Substitutions in a nanobody directed at a RelE/ParE family toxin

The surface covered by the binder lay near the target's N-terminus, where a short strand and neighboring helices presented a mixture of hydrophobic and charged side chains. The target was a type II toxin-antitoxin system RelE/ParE family toxin from Alphaproteobacteria, possibly a single domain of it.

Target sequence: MGYRFSEQALNDADALYQSSLDQFGPRAAERYFAFMLNAAQFAADHPLASPERTGSSIPLRVRYFGAHLLVYQTVEGGIVIQRIFHQNQDWFDLL

Starting nanobody: DVQLVESGGGLVQPGGSLRLSCAASESILGTRFLAWYRQGPGEQRELVAVIQSGGAGVYADSVKGRFTISRDNAKNMVYLLMSNLRPEDTAVYYCNRLSNGPWGQGTQVTVSS

A model of the two together, with the target as the first chain:
Amino acid sequence: MGYRFSEQALNDADALYQSSLDQFGPRAAERYFAFMLNAAQFAADHPLASPERTGSSIPLRVRYFGAHLLVYQTVEGGIVIQRIFHQNQDWFDLL
Amino acid sequence: DVQLVESGGGLVQPGGSLRLSCAASESILGTRFLAWYRQGPGEQRELVAVIQSGGAGVYADSVKGRFTISRDNAKNMVYLLMSNLRPEDTAVYYCNRLSNGPWGQGTQVTVSS
């Protein structure tokens, strides 16, 4: 099973990488980005393992990694990652 | 959509090296992420490496230290330099963006004695 990033999730991923680069340098940013991609692959391989988080018309699931989380939905052939949030954001309100 | 065409695959012995190429039909200057994926026999397609527009590569654990992704924005090319190849690296390799791209035909890499 594969994963894809929505356009908004691509923007979130870029912001995550840039913030990590600015705060911790290139090696740390690369390691954390790889950590995110591993979480994305786990979610794609086990799409129902994470609990559904819903208050919307579309069922969304959440997979935590480090201080962040992936918001994704299951689709034919895999998952689509819709957003990437810091766990301290009010991400419930942004869904 | 940008078309991406993979090439450079082949048969190589364990411990050998190959460089894969990915030619884009349009400029990649504005493309934030470009990636290599692979699909082994009977396996699901998996991410191998990702490169940002101006950044260093990010790698799957299985290839870290052995593979290097790079991009040449002026030539609209993405590369994957593979070294110290193992039989488990045998796969069709695909170049794509992280989101919503169609898949090309890929390029076959076979690592066998």

Numbering ran sequentially along each chain, without an antibody scheme. Every complex was modeled, and every binding outcome was a prediction from those models rather than a measurement. Each mutant was built on, and compared with, the current lead, initially the starting nanobody.

The first mutant carried Q52I and G54D in CDR2. The old residues had no assignable contacts, because the starting nanobody could not be placed reliably. The pair was predicted to be advantageous and became the current lead. Binder Ile52 lay against target Tyr17 and Phe33, while binder Asp54 hydrogen-bonded to Tyr17. A hydrophobic side chain beside an acceptor plausibly suited these aromatic rings and the tyrosine hydroxyl.

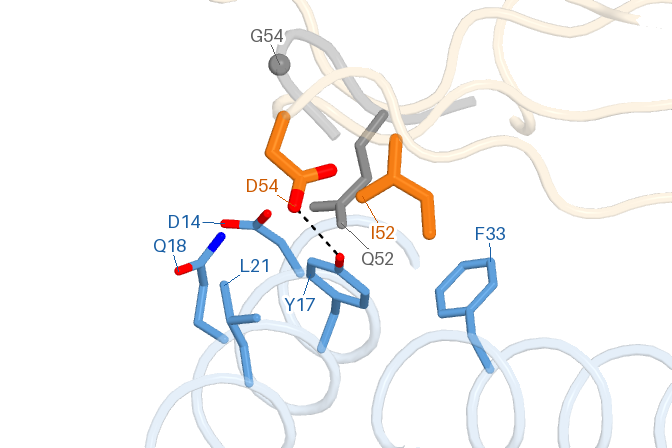
Q52I and G54D near target Tyr17 and Phe33, with old side chains gray, new ones orange and target residues blue. Here and below, any dashes link polar atoms that lie close in one sampled model; the text goes by what most predictions agree on, which may be fewer bonds.

V58S and S99F replaced a CDR2 valine touching target Phe33, Ala34 and Leu37 and a CDR3 serine touching target Leu10. A much weaker binder was expected, and no dependable pose emerged. Lost hydrophobic contact or crowding near Leu10 could have been responsible.

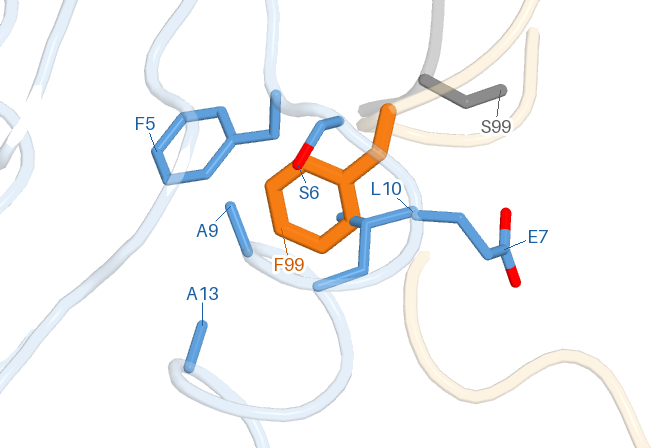
S99F overlaid on the earlier pose, near target Glu7 and Leu10.

Next came F33A and S99D. Binder Phe33, in CDR1, had contacted target Leu10, Ala13, Asp14 and Phe33, and binder Ser99 had met Leu10. The combination was computed to be unfavorable. Alanine only grazed Leu10, and the aspartate sat near target Glu7, suggesting both lost packing and charge repulsion.

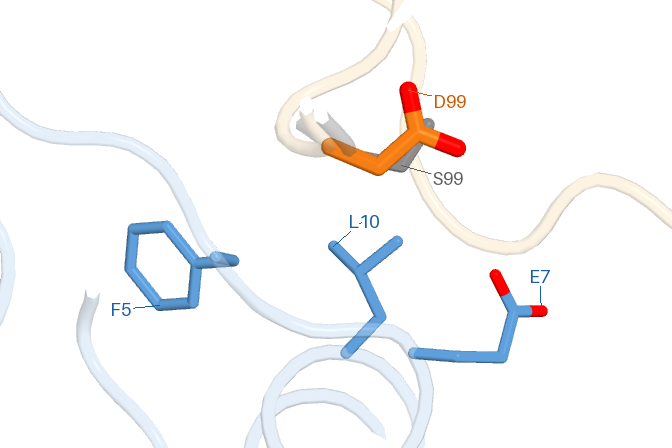
S99D beside target Phe5, Glu7 and Leu10.

D54K and N100Y altered the binder's hydrogen-bond partners for target Tyr17 and Arg4, respectively. They were predicted to be tolerated, with little net change, and were not kept. Both bonds disappeared, but the new tyrosine rested against Arg4 and binder Ser53 gained a bond to target Asp14, perhaps compensating.

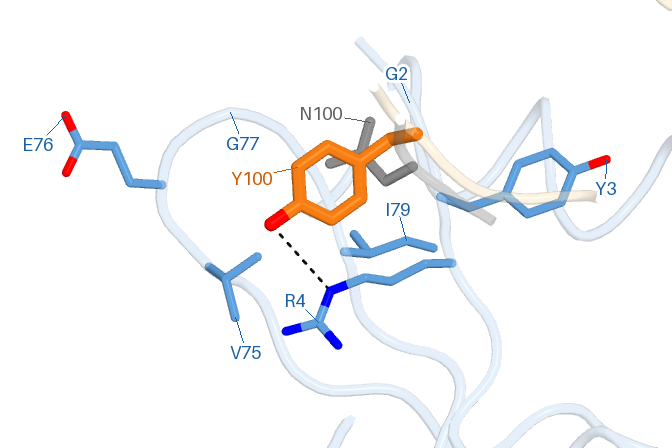
N100Y near target Tyr3 and Arg4, with the old binder overlaid on the new pose.

In CDR3, N100F and G101R replaced the asparagine bonded to target Arg4 and a glycine without steady contact. This mutant was expected to be a stronger binder and became the current lead. The phenylalanine lay against Arg4, which the new arginine only brushed. Elsewhere, some hydrophobic contacts lapsed, while binder Arg32 formed a salt bridge with target Asp14, and binder Ser53 and Gln44 bonded to target Asp14 and the Met1 backbone, respectively. The benefit may therefore have been indirect.

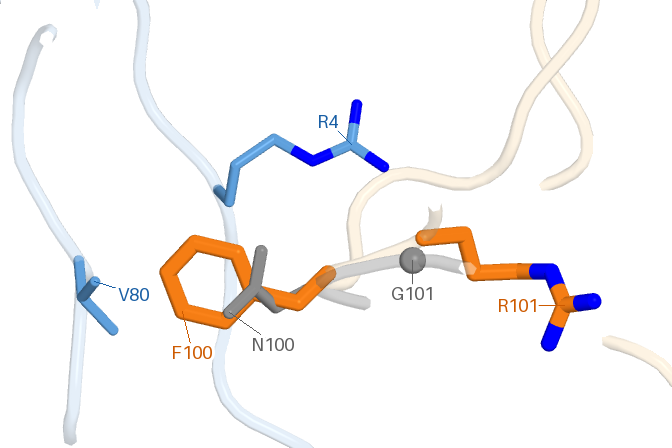
N100F and G101R with target Arg4 and Val80.

R32Y and D54W followed. Binder Arg32 had touched target Leu10 and bonded to Asn11 and Asp14, while binder Asp54 had bonded to target Tyr17. The pair was predicted to be severely damaging, and the binder could not be placed with confidence. Bulky rings probably served these polar partners poorly.

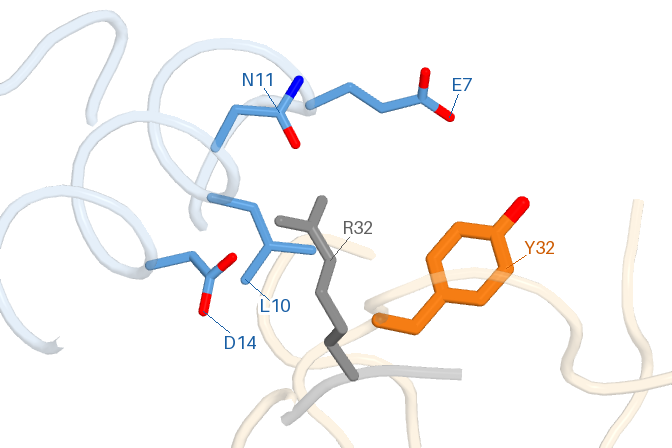
R32Y near target Leu10, Asn11 and Asp14.

S53G and V58F changed a serine bonded to target Asp14 and Gln18 and a valine touching target Ala34. The result was computed to be highly unfavorable. The phenylalanine reached target Glu30, Ala34 and Leu37, but glycine held no lasting contact and binder Asp54 left target Tyr17. The added packing apparently could not replace the polar contacts of CDR2.

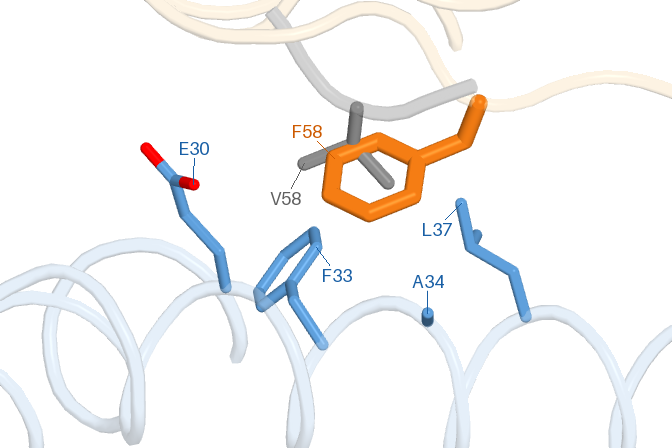
V58F among target Glu30, Phe33, Ala34 and Leu37.

L98F and S99Y were then combined. Binder Leu98 had met target Phe5 through both packing and a backbone-to-backbone hydrogen bond, and binder Ser99 had touched target Leu10. Binding was expected to be far weaker, with no credible pose. Adjacent rings may have crowded CDR3 away from the target's strand.

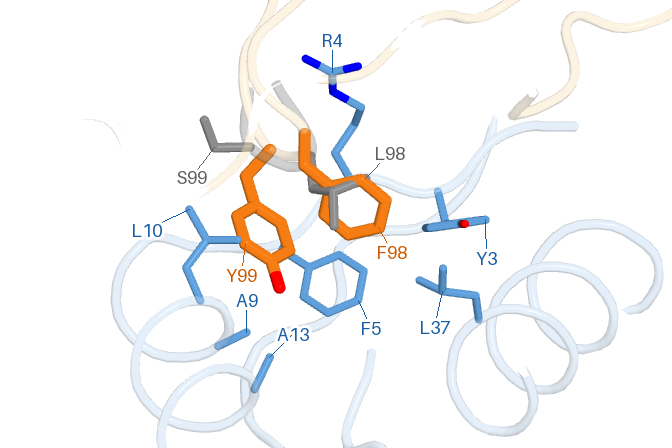
L98F and S99Y overlaid on the earlier pose, near target Phe5 and Leu10.

R32K and F100G replaced the arginine engaging target Leu10, Asn11 and Asp14 and the phenylalanine against target Arg4. Computed to be favorable, this mutant became the current lead. Lysine preserved the Asn11 hydrogen bond and Asp14 salt bridge, while glycine scarcely reached Arg4. A ring at binder position 100 thus seemed dispensable, although the contacts did not explain the gain.

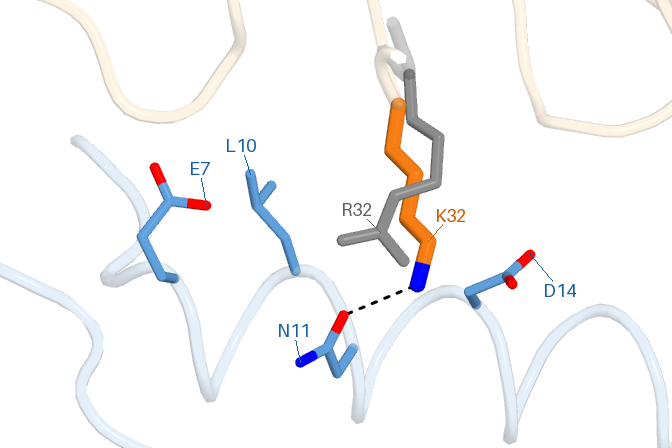
R32K beside target Asn11 and Asp14.

D54G and L98R changed the binder residues holding target Tyr17 and Phe5, respectively. The substitutions were predicted to be very damaging and yielded no trustworthy complex. Glycine could not supply the side-chain hydrogen bond, and arginine probably put a charge into hydrophobic surroundings.

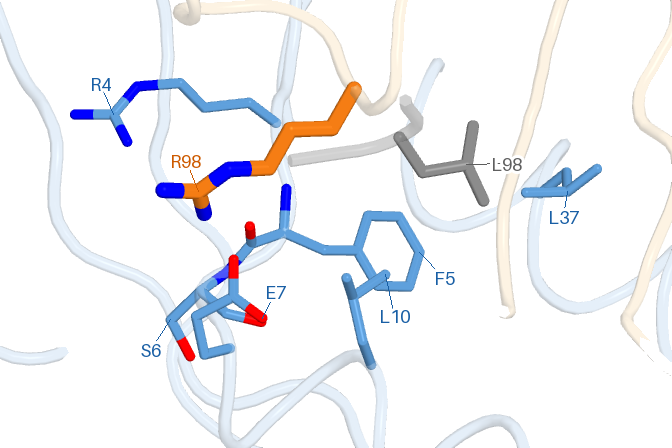
L98R overlaid on the earlier pose, near target Phe5, Leu10 and Leu37.

With I52F and L98A, the residues replaced were the isoleucine against target Tyr17 and Phe33 and the leucine against target Phe5. This mutant was expected to be a much weaker binder, and its position was uncertain. Alanine may have left a gap beside Phe5, but this mutant alone could not separate the two effects.

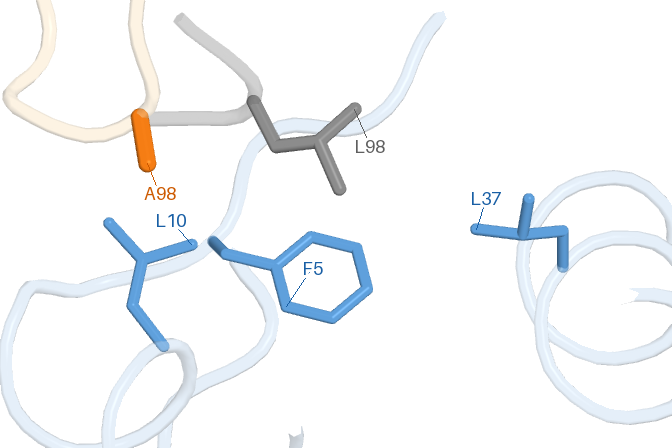
L98A overlaid on the earlier pose, with target Phe5, Leu10 and Leu37.

I52A and S53D altered that same isoleucine and the neighboring serine, which bonded to target Asp14 and Gln18. They were computed to be strongly unfavorable. The binder shifted, neither new residue held a contact, and binder Phe33 lost target Leu10. Alanine was probably too short for the aromatic patch, and Asp14 may have repelled the aspartate.

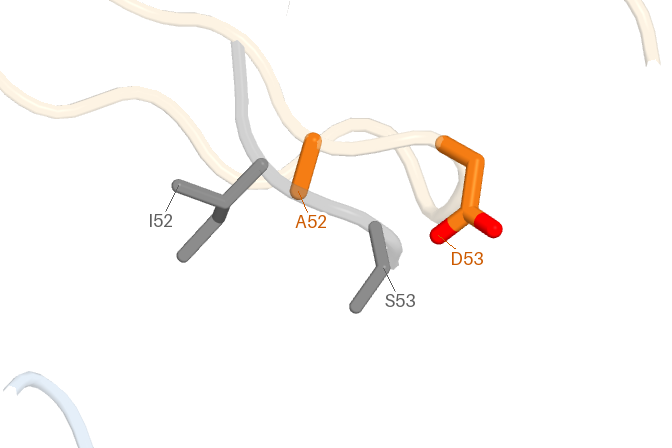
I52A and S53D, with the old binder overlaid on the new pose and no target residue near enough to draw.

K32N and I52W replaced the lysine bonded to target Asn11 and Asp14 and the isoleucine against target Tyr17 and Phe33. The prediction was that they would be highly damaging. Tryptophan still touched both rings, but asparagine kept only a hydrogen bond to Asp14. Loss of the positive charge was a plausible cause, as was excess bulk at position 52.

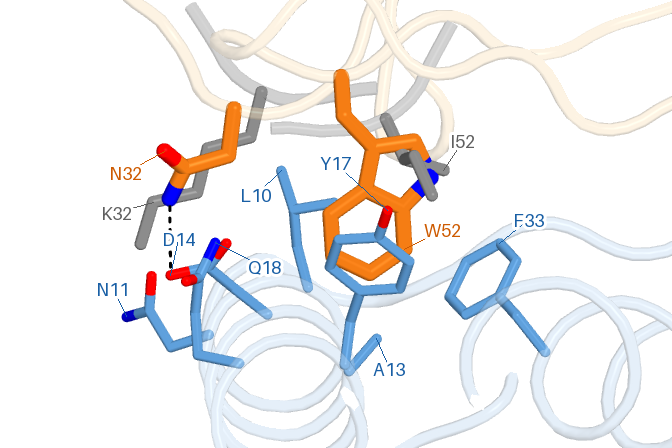
K32N and I52W near target Asn11, Asp14, Tyr17 and Phe33.

I52F was also paired with A56R, changing the isoleucine at target Tyr17 and Phe33 and a CDR2 alanine touching target Glu30. The pair was predicted to be advantageous and became the current lead. Phenylalanine retained both aromatic partners and arginine extended along target Pro26 and Glu30, although binder Val58 lost target Phe33 and Ala34. Either new side chain might have improved the fit. Since phenylalanine was accommodated here, L98A looked the likelier cause of the earlier loss with I52F.

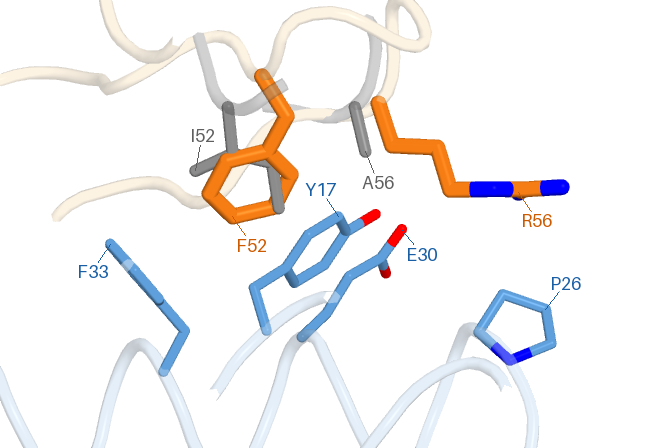
I52F and A56R with target Tyr17, Pro26, Glu30 and Phe33.

F33Y and L98T changed the binder phenylalanine spanning target Leu10, Ala13, Asp14 and Phe33 and the leucine touching target Phe5 and Leu10. They were computed to be very unfavorable. In a shifted pose, the tyrosine bonded to Asp14, the threonine left Phe5, and the binder's hydrogen bonds to target Met1 and Tyr17 vanished. Added hydroxyl groups may have suited this largely hydrophobic center poorly.

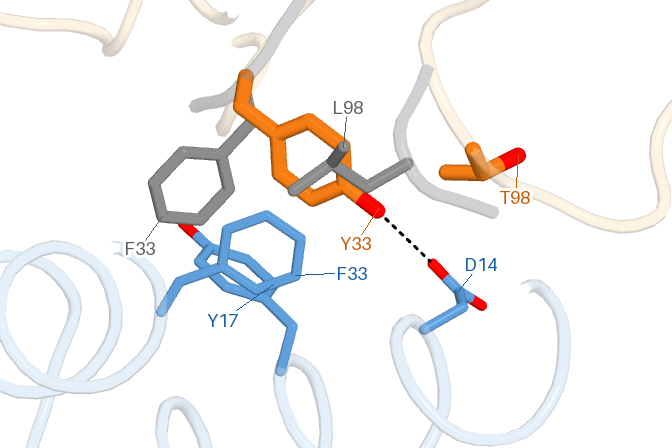
F33Y and L98T near target Asp14, Tyr17 and Phe33, with the old binder overlaid on the new pose.

D54W and L98A replaced the aspartate bonded to target Tyr17 and the leucine against target Phe5 and Leu10. A far weaker binder was expected, and modeling did not settle on a reliable pose. Lost leucine packing and an oversized ring near Tyr17 were both possible causes.

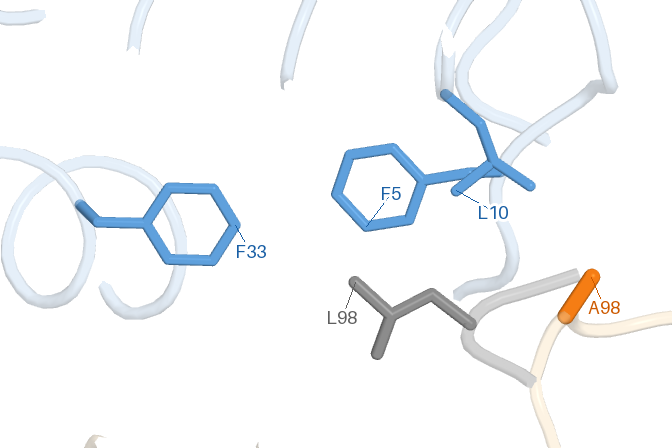
L98A overlaid on the earlier pose, with target Phe5, Leu10 and Phe33.

The best design overall was the lead produced by I52F and A56R. It differed from the start by R32K, Q52F, G54D, A56R, N100G and G101R, had a confidently modeled interface, and was expected to be a much stronger binder.

Final nanobody: DVQLVESGGGLVQPGGSLRLSCAASESILGTKFLAWYRQGPGEQRELVAVIFSDGRGVYADSVKGRFTISRDNAKNMVYLLMSNLRPEDTAVYYCNRLSGRPWGQGTQVTVSS

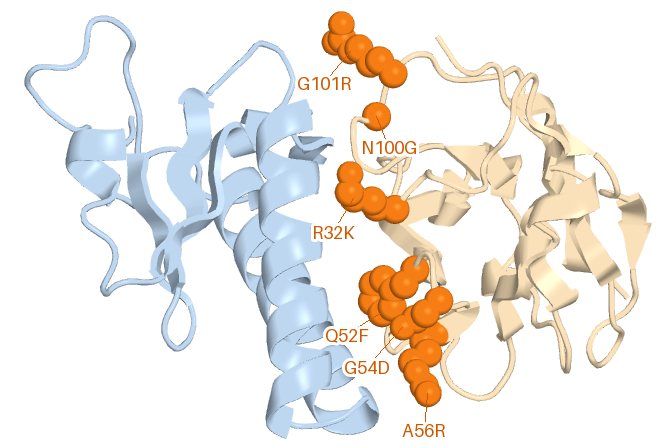
The final complex, with the target pale blue, the binder pale orange and the substituted side chains as orange spheres.

Because substitutions came in pairs, preferences at single positions remained inferences. The predictions favored a hydrophobic center: binder Leu98 against target Phe5 and Leu10, binder Phe33 across target Leu10, Ala13 and Phe33, and isoleucine or phenylalanine at binder position 52 against target Tyr17 and Phe33. Every mutant that replaced binder Leu98 or Phe33 was predicted to bind more weakly.

Around that center, they favored lysine or arginine at binder position 32 for target Asn11 and Asp14, serine at 53, and aspartate at 54 for target Tyr17, although lysine there was tolerated in one pairing. The final model also placed binder Arg56 along target Pro26 and Glu30, and binder Arg97, never varied, in a salt bridge with target Glu7. Binder position 100 was permissive, and binder Arg101 lay near the like charge of target Arg4, so it offered no clear rule. The predictions argued against acidic side chains facing target Glu7 or Asp14, tryptophan at binder positions 52 or 54, and aromatic rings at binder position 99.